A glutamine exposed on a helix of the target, a DUF3347 domain-containing protein from Flavobacteriaceae, lay at the centre of the site, where it offered both an amide for hydrogen bonding and a short carbon stem for packing. The binder was a 65-residue helical minibinder. Nothing was measured in the laboratory: all structures and outcomes were computed predictions.

Target sequence: MKYKFFIPVFFVMLAFTACKNDTKNNTPETVEVDSADDITQNATKERSAKKEKVSFNDSKMEMVYRHYINLKDALVSTNTENASVAASELITAFNNAEAADTALKAAQNIVAANDIEEQRAAFVVVTTETENLLKDNVVSGTIYKQYCPMAFNNTGASWLSGSSDIMNPYFGDKMLRCGRIEAKIE

Starting binder sequence: ENEIMKILKQIIKILQMLLDIVSKISKKSDSDDDKKALKEIMKILNSMIQIVLSMLRKVRKAKKQ

Computed backbone of the complex, before any changes:
Amino acid sequence: MKYKFFIPVFFVMLAFTACKNDTKNNTPETVEVDSADDITQNATKERSAKKEKVSFNDSKMEMVYRHYINLKDALVSTNTENASVAASELITAFNNAEAADTALKAAQNIVAANDIEEQRAAFVVVTTETENLLKDNVVSGTIYKQYCPMAFNNTGASWLSGSSDIMNPYFGDKMLRCGRIEAKIE
Amino acid sequence: ENEIMKILKQIIKILQMLLDIVSKISKKSDSDDDKKALKEIMKILNSMIQIVLSMLRKVRKAKKQ
Repeated sequence: MKYKFFIPVFFVMLAFTACKNDTKNNTPETVEVDSADDITQNATKERSAKKEKVSFNDSKMEMVYRHYINLKDALVSTNTENASVAASELITAFNNAEAADTALKAAQNIVAANDIEEQRAAFVVVTTETENLLKDNVVSGTIYKQYCPMAFNNTGASWLSGSSDIMNPYFGDKMLRCGRIEAKIE
Repeated sequence: ENEIMKILKQIIKILQMLLDIVSKISKKSDSDDDKKALKEIMKILNSMIQIVLSMLRKVRKAKKQ
């Protein structure tokens, strides 16, 4: 019993009261989901993909979804640094959502990876675990489960997207449109 | 340099192996109290991995100067 308890508790509560009083000029009211439908005026359309907002019954699932999509988009762009950053944020979201250790380990492997191909390999598991977390938690909107049969030497792999357009994260520009919608999560 | 990054990656792998071992023990246990304690250990291991990943990212950033 050699117990010495010294707990110097340094509570530095930085209450961030950023008092910025700029003559308020623009109160960007973040309102909003409102459909203020901005006239997207020149959406030259060519059939722009519909992007619908996806909402969840739990804010922790929303954070998982948001960081997953950022990670997927970084892989679509073949951007190893952005993928590493997004995977780091996804680890925090997975922890808060109490995701399985398999999910955490896959996202950790993306951060530790040496190159984009190692990141893409681990992303297969991140996708499966993200689908498992989100599938019973969508309140409105649609998540598309998309699939490319040629990924990983024709073994095939899936990903999730908020858009019906195919933007392949396993090939990026090399085969950007390789894939099809395989399922919807609503 | 590169040697520091290799060491940090080895530490991450060792911690992930410990996580796998603790997870297997938790699945074999029939005691709810033991499973709860093992889950807390796994949370600690994951927190240690996040610290080491943060160090790895800082080392990568410093090399890009």

That glutamine, target Q108, initially hydrogen-bonded to binder Q16 and N46 and lay against binder I49 and L53. Binder L53, L56 and R57 covered the neighbouring nonpolar patch of target V111 and A112, while binder D20 and K64 formed salt bridges with target K105 and E81, respectively. All edits below were to the binder, and each variant was compared with the baseline, the best design up to that point.

## Variant 1

Q16S in helix 1, with I49T and Q50Y in helix 2, sharply decreased predicted affinity. Q16 had rested on target K105 and hydrogen-bonded to target Q108 and N109, while I49 and Q50 had lain against target Q108 and I91, respectively. Serine has less reach and threonine less nonpolar surface, but the variant could not be placed reliably, so the cause remained uncertain.

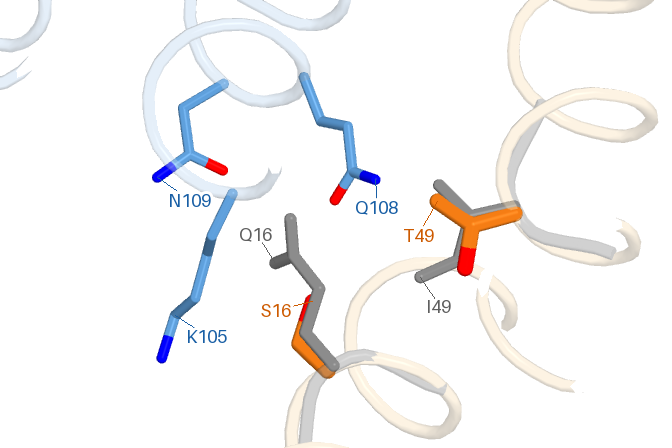
Q16S and I49T overlaid on the earlier pose near target K105, Q108 and N109, with old side chains gray, new ones orange and target residues blue. Here and below, any dashes link polar atoms that lie close in one sampled model; the text follows the consensus of the predictions, so the two can differ.

## Variant 2

Q16R, L19Q and L56F were together predicted to destabilize the complex severely, leaving no dependable pose. L19, in helix 1, had only grazed target D101, whereas L56, in helix 2, had covered target A112. Arginine at 16 might have been repelled by target K105, or phenylalanine might have crowded the alanine.

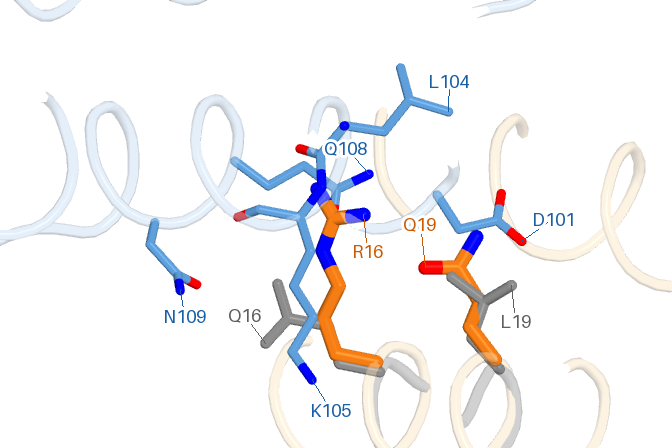
Q16R and L19Q overlaid on the earlier pose near target D101, K105, Q108 and N109.

## Variant 3

With Q50E and L53Y in helix 2, the binder was predicted to bind far more weakly. Q50 had contacted target I91, and L53 had nestled among target Q108, V111 and A112. A charge beside isoleucine or a bulky ring in the centre could each have fitted poorly, though no trustworthy pose emerged to distinguish them.

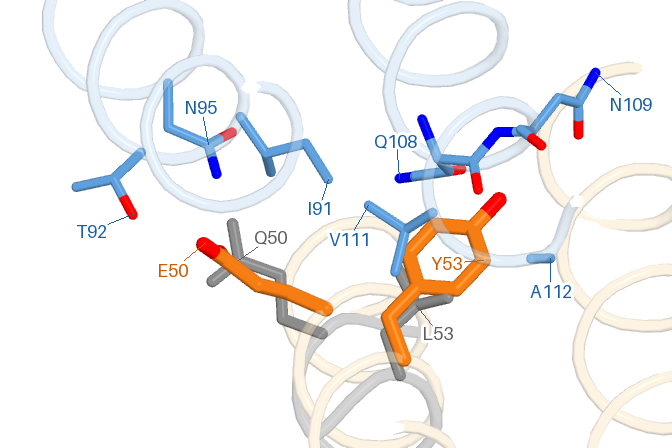
L53Y and Q50E overlaid on the earlier pose near target I91, Q108, V111 and A112.

## Variant 4

M42R, alone in helix 2, increased predicted affinity. Methionine had scarcely reached target D101, whereas arginine formed a salt bridge with it. The binder also shifted, and its S23 gained a hydrogen bond to the same aspartate. Supplying this carboxylate with polar partners probably explained the gain, and the variant became the baseline.

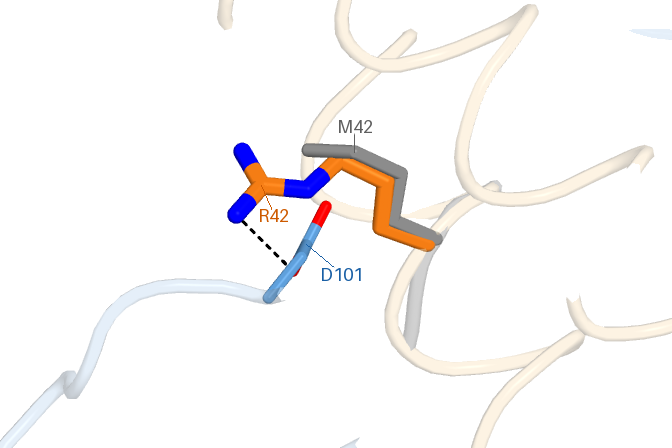
M42R beside target D101, with the old binder overlaid on the new pose.

## Variant 5

I21L and I25L in helix 1, combined with R60W in helix 2, greatly reduced predicted binding. Neither isoleucine had consistently touched the target, but R60 had hydrogen-bonded to the backbone of target V111, A112 and A113. Carbonyls exposed at a helix end suit arginine's multiple donors, which tryptophan cannot match. This was a plausible cause, unconfirmed because no reliable pose was found.

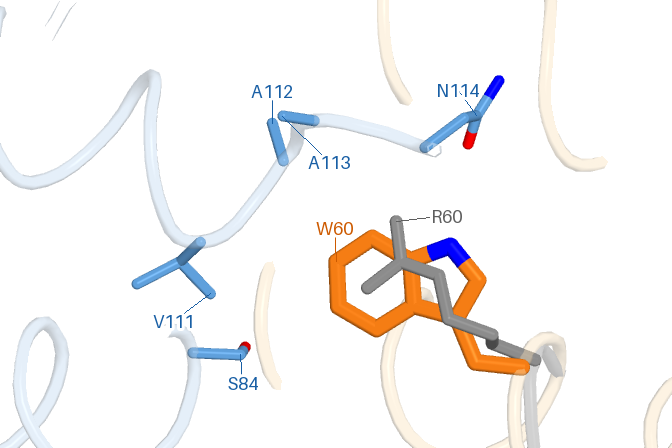
R60W overlaid on the earlier pose near target V111, A112, A113 and N114.

## Variant 6

The single helix 2 edit R57M was predicted to stabilize the complex. Arginine had hydrogen-bonded to target S88 and leaned on target V111. In a shifted pose, methionine gave up the bond but packed against target V85, S88 and V111. A flexible, uncharged chain apparently suited this valine-lined surface better, and the edit was carried forward.

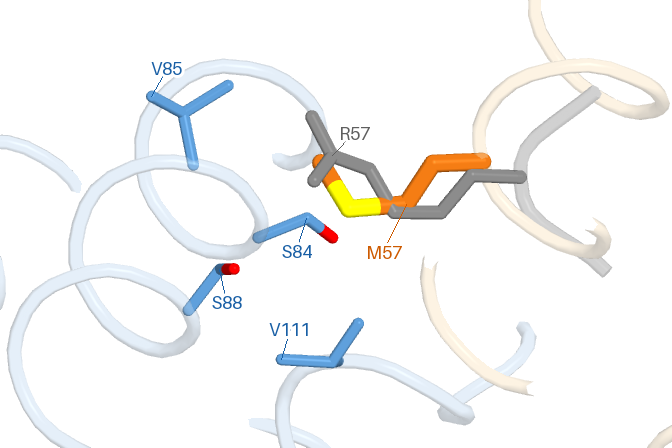
R57M beside target S84, V85, S88 and V111.

## Variant 7

K64R, near the end of helix 2, left predicted binding essentially unchanged. The pose moved, but arginine paired with target E81 as lysine had, suggesting that either cation served. The baseline was retained.

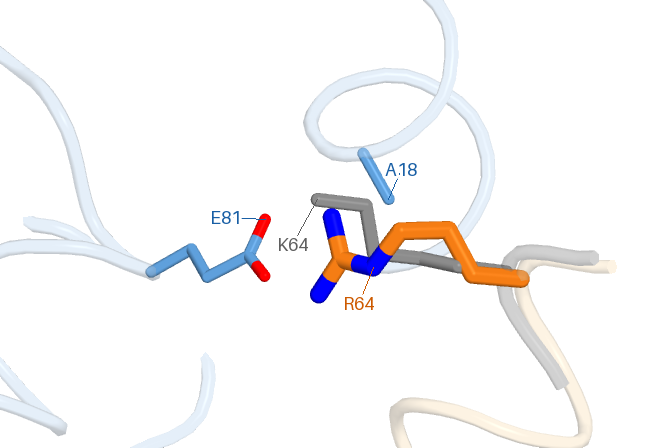
K64R near target A18 and E81, with the old binder overlaid on the new pose.

## Variant 8

For I49T, R60V and K64Y, all in helix 2, predicted affinity decreased steeply and the placement became uncertain. The replaced residues had packed against target Q108, bonded to the backbone of target V111 and A112, and paired with target E81, respectively. Valine's side chain cannot donate hydrogen bonds and tyrosine is uncharged, so several losses may have combined.

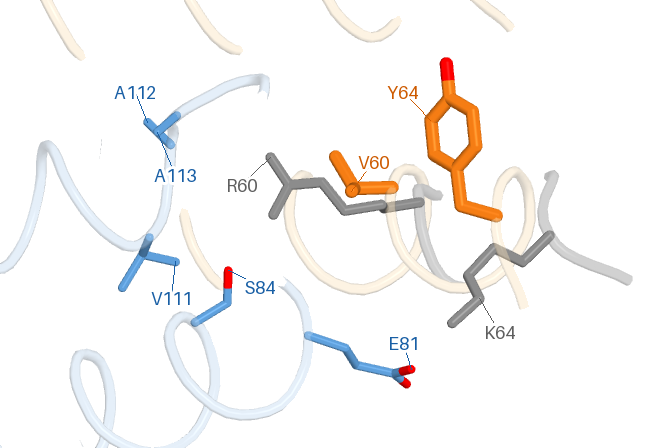
R60V and K64Y overlaid on the earlier pose near target E81, V111, A112 and A113.

## Variant 9

N2T in the N-terminal loop, with R42K and K64R in helix 2, improved predicted binding. Position 2 had no lasting target contact before or after, K42 preserved the salt bridge to target D101, and position 64 lost its link to target E81. These contacts did not explain the gain. All three edits entered the baseline.

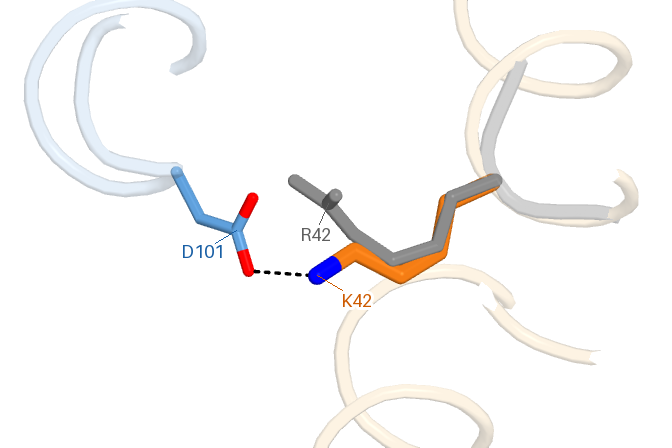
R42K beside target D101, with the old binder overlaid on the new pose.

## Variant 10

K9P in helix 1, with Q50T and I51V in helix 2, made little difference to predicted affinity and was not retained. The pose shifted, and proline, lacking lysine's hydrogen bond to target N114, merely brushed target A112. Position 50 went from faint contact with target S88, I91 and T92 to faint contact with I91 alone, while position 51 stayed uninvolved. The lysine's bond thus appeared dispensable.

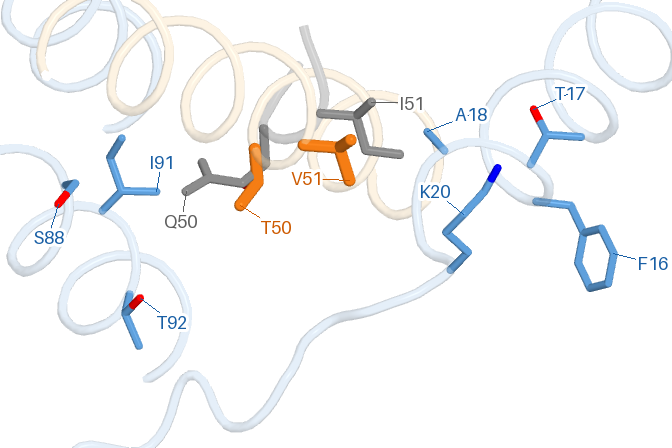
Q50T and I51V with nearby target residues including S88, I91 and T92.

## Variant 11

Carrying I12V and L19V in helix 1, the binder was predicted to bind more tightly. I12 had grazed target A112, but L19 and both new valines had no persistent target contact. The pose shifted and binder Q50 gained a hydrogen bond to target S88. The smaller side chains may have let the helices settle differently, and both were kept.

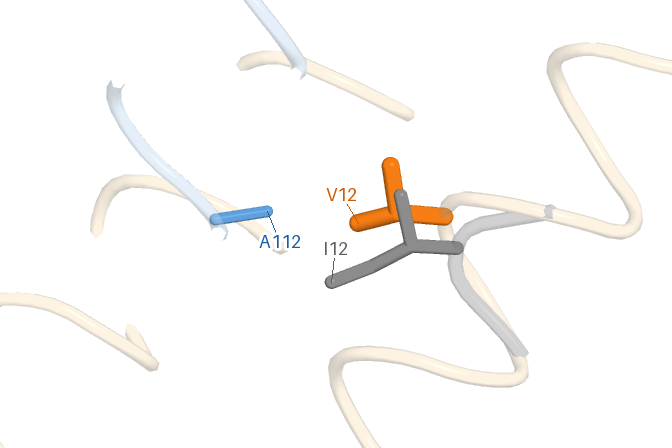
I12V near target A112.

## Variant 12

L38F and S47A in helix 2 had no appreciable effect on predicted binding. Neither position engaged the target consistently before or after, which probably explained the tolerance. The baseline stood.

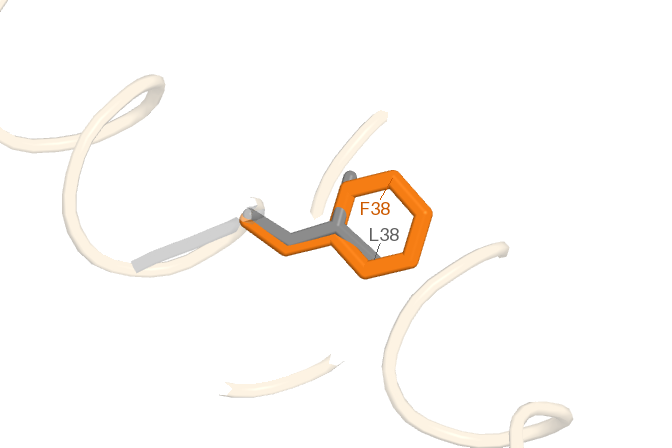
L38F, with the old binder overlaid on the new pose and no target residue close enough to draw.

## Variant 13

I44M, L53M and R64E, all in helix 2, were predicted to destabilize the complex and were discarded. Position 44 stayed out of contact. In a shifted pose, M53 kept target Q108 and V111 but exchanged target A112 for I91, and binder K42 gained packing against target D101. R64 had regained its salt bridge to target E81 in the baseline, and glutamate put a like charge there instead. Repulsion was a plausible cause, although the altered central packing could also have contributed.

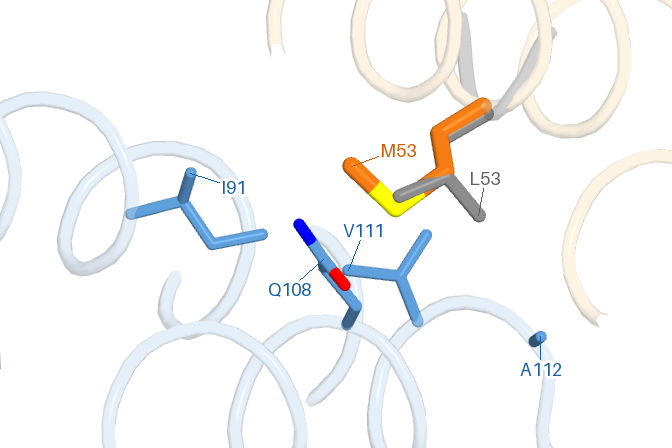
L53M among target I91, Q108, V111 and A112.

## Variant 14

With S23R in helix 1 and K42R and Q50T in helix 2, predicted affinity stayed about level. The pose moved, and R23 lay against target D101 in place of serine's hydrogen bond, as binder V19 also came into contact and R42 maintained the salt bridge. T50 lost the bond to target S88 and only skimmed target I91. New packing may have offset the lost bonds, and the baseline was unchanged.

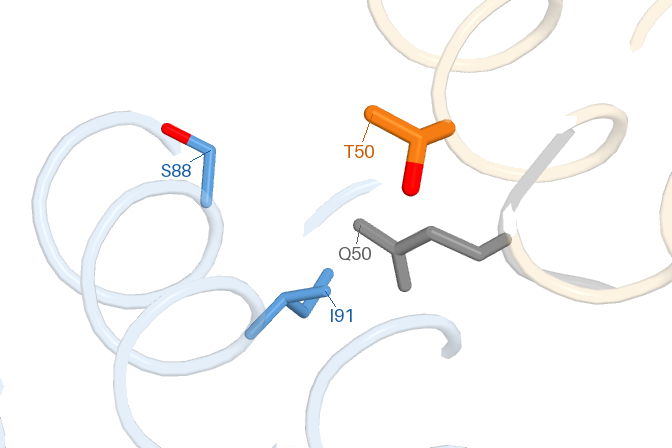
Q50T near target S88 and I91.

## Variant 15

K9Q and I14E in helix 1, with S29T in a loop, left predicted binding much as before. K9 had lightly touched target A112 and N114, whereas Q9, in a shifted pose, hydrogen-bonded to N114 and the A112 backbone. Positions 14 and 29 had no sustained contact. The added bonds brought no evident net benefit, and the edits were dropped.

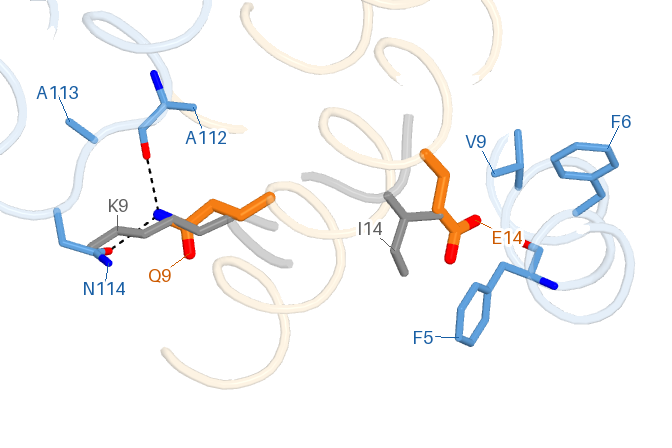
K9Q and I14E with nearby target residues including A112, A113 and N114.

## Variant 16

S23R and S29T together were predicted neither to stabilize nor to destabilize the complex. Position 23 again traded its hydrogen bond to target D101 for packing, and position 29 remained uninvolved. Binder Q50 lost its bond to target S88 as the pose shifted, suggesting that neither bond was essential. The baseline was kept.

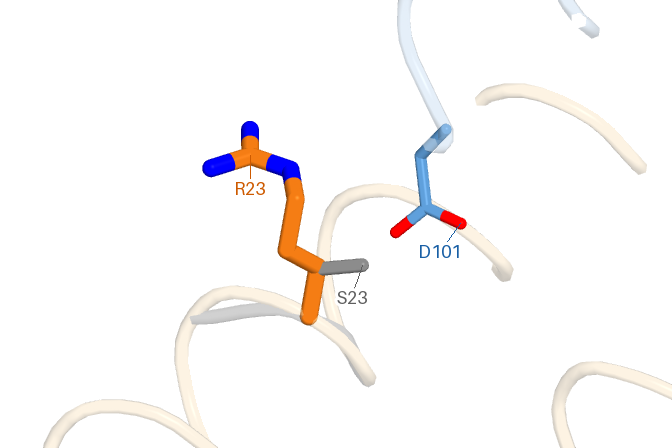
S23R beside target D101, with the old binder overlaid on the new pose.

## Variant 17

Pairing I4M with S23R in helix 1 produced no clear change in predicted affinity, and neither was adopted. Position 4 stayed off the interface, R23 rested on target D101, and the shifted pose lacked the bond from binder Q50 to target S88. Arginine near the aspartate yielded no new salt bridge, perhaps because binder K42 already supplied a counter-charge.

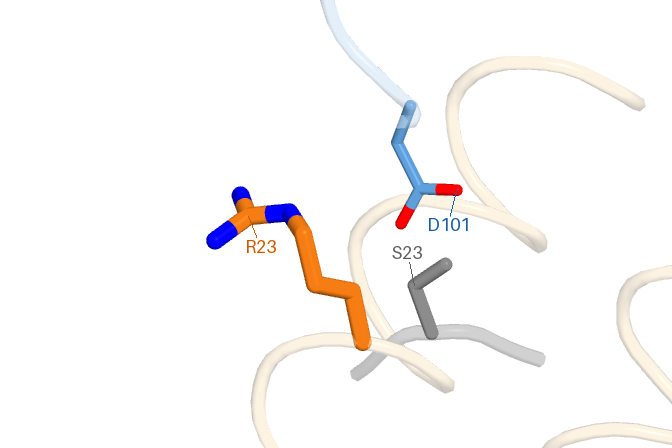
S23R beside target D101.

## Variant 18

I41E and K42R in helix 2 left predicted binding effectively unchanged. Position 41, previously out of contact, met target P8, and position 42 kept its salt bridge to target D101. As the pose shifted, binder V19 reached that aspartate, while binder S23 and Q50 lost their hydrogen bonds. The salt bridge seemed to matter more than these bonds, and the baseline remained.

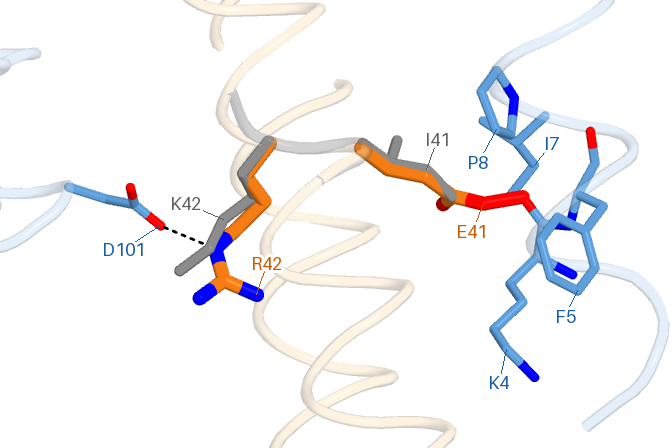
I41E and K42R near target P8 and D101, with the old binder overlaid on the new pose.

## Overall design

The best design was variant 11, which differed from the start by N2T, I12V, L19V, M42K, R57M and K64R. It was predicted to bind much more tightly than the starting binder, with a confidently modelled interface.

Final binder sequence: ETEIMKILKQIVKILQMLVDIVSKISKKSDSDDDKKALKEIKKILNSMIQIVLSMLMKVRKAKRQ

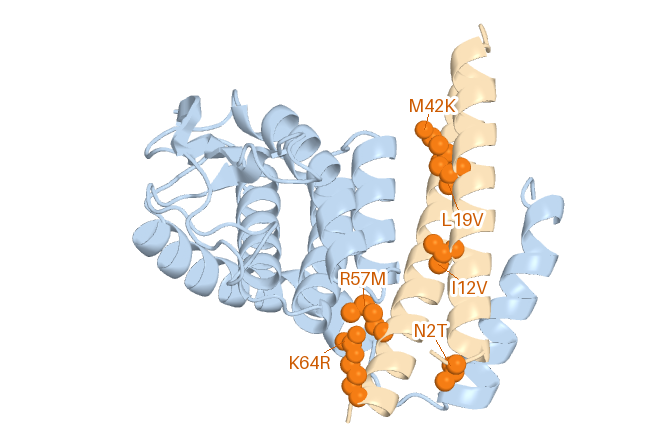
The final complex, with the target pale blue, the binder pale orange and side chains that differ from the start as orange spheres.

## What the predictions favored

The predictions favored a nonpolar centre bordered by complementary polar groups. The best-supported preferences, each from a single edit, were a cation at binder position 42 facing target D101 and methionine at 57 against target V85, S88 and V111. Both lysine and arginine served at 42.

The rest of the modelled interface used binder Q16 and N46 to hydrogen-bond to target Q108, and aliphatic I49, L53 and L56 to cover target Q108, V111 and A112. Binder R60 donated hydrogen bonds to the target backbone at V111 to A113, D20 paired with target K105, and a cation at 64 faced target E81. Small valines at binder 12 and 19 were favored as a pair, while the hydrogen bonds from binder 9, 23 and 50 appeared optional.

The predictions argued against aromatic rings at binder 50, 53, 56 or 60, threonine at 49, replacing Q16 or R60, and an acid opposite target E81. Each of these occurred only alongside other edits, so their individual costs remained uncertain.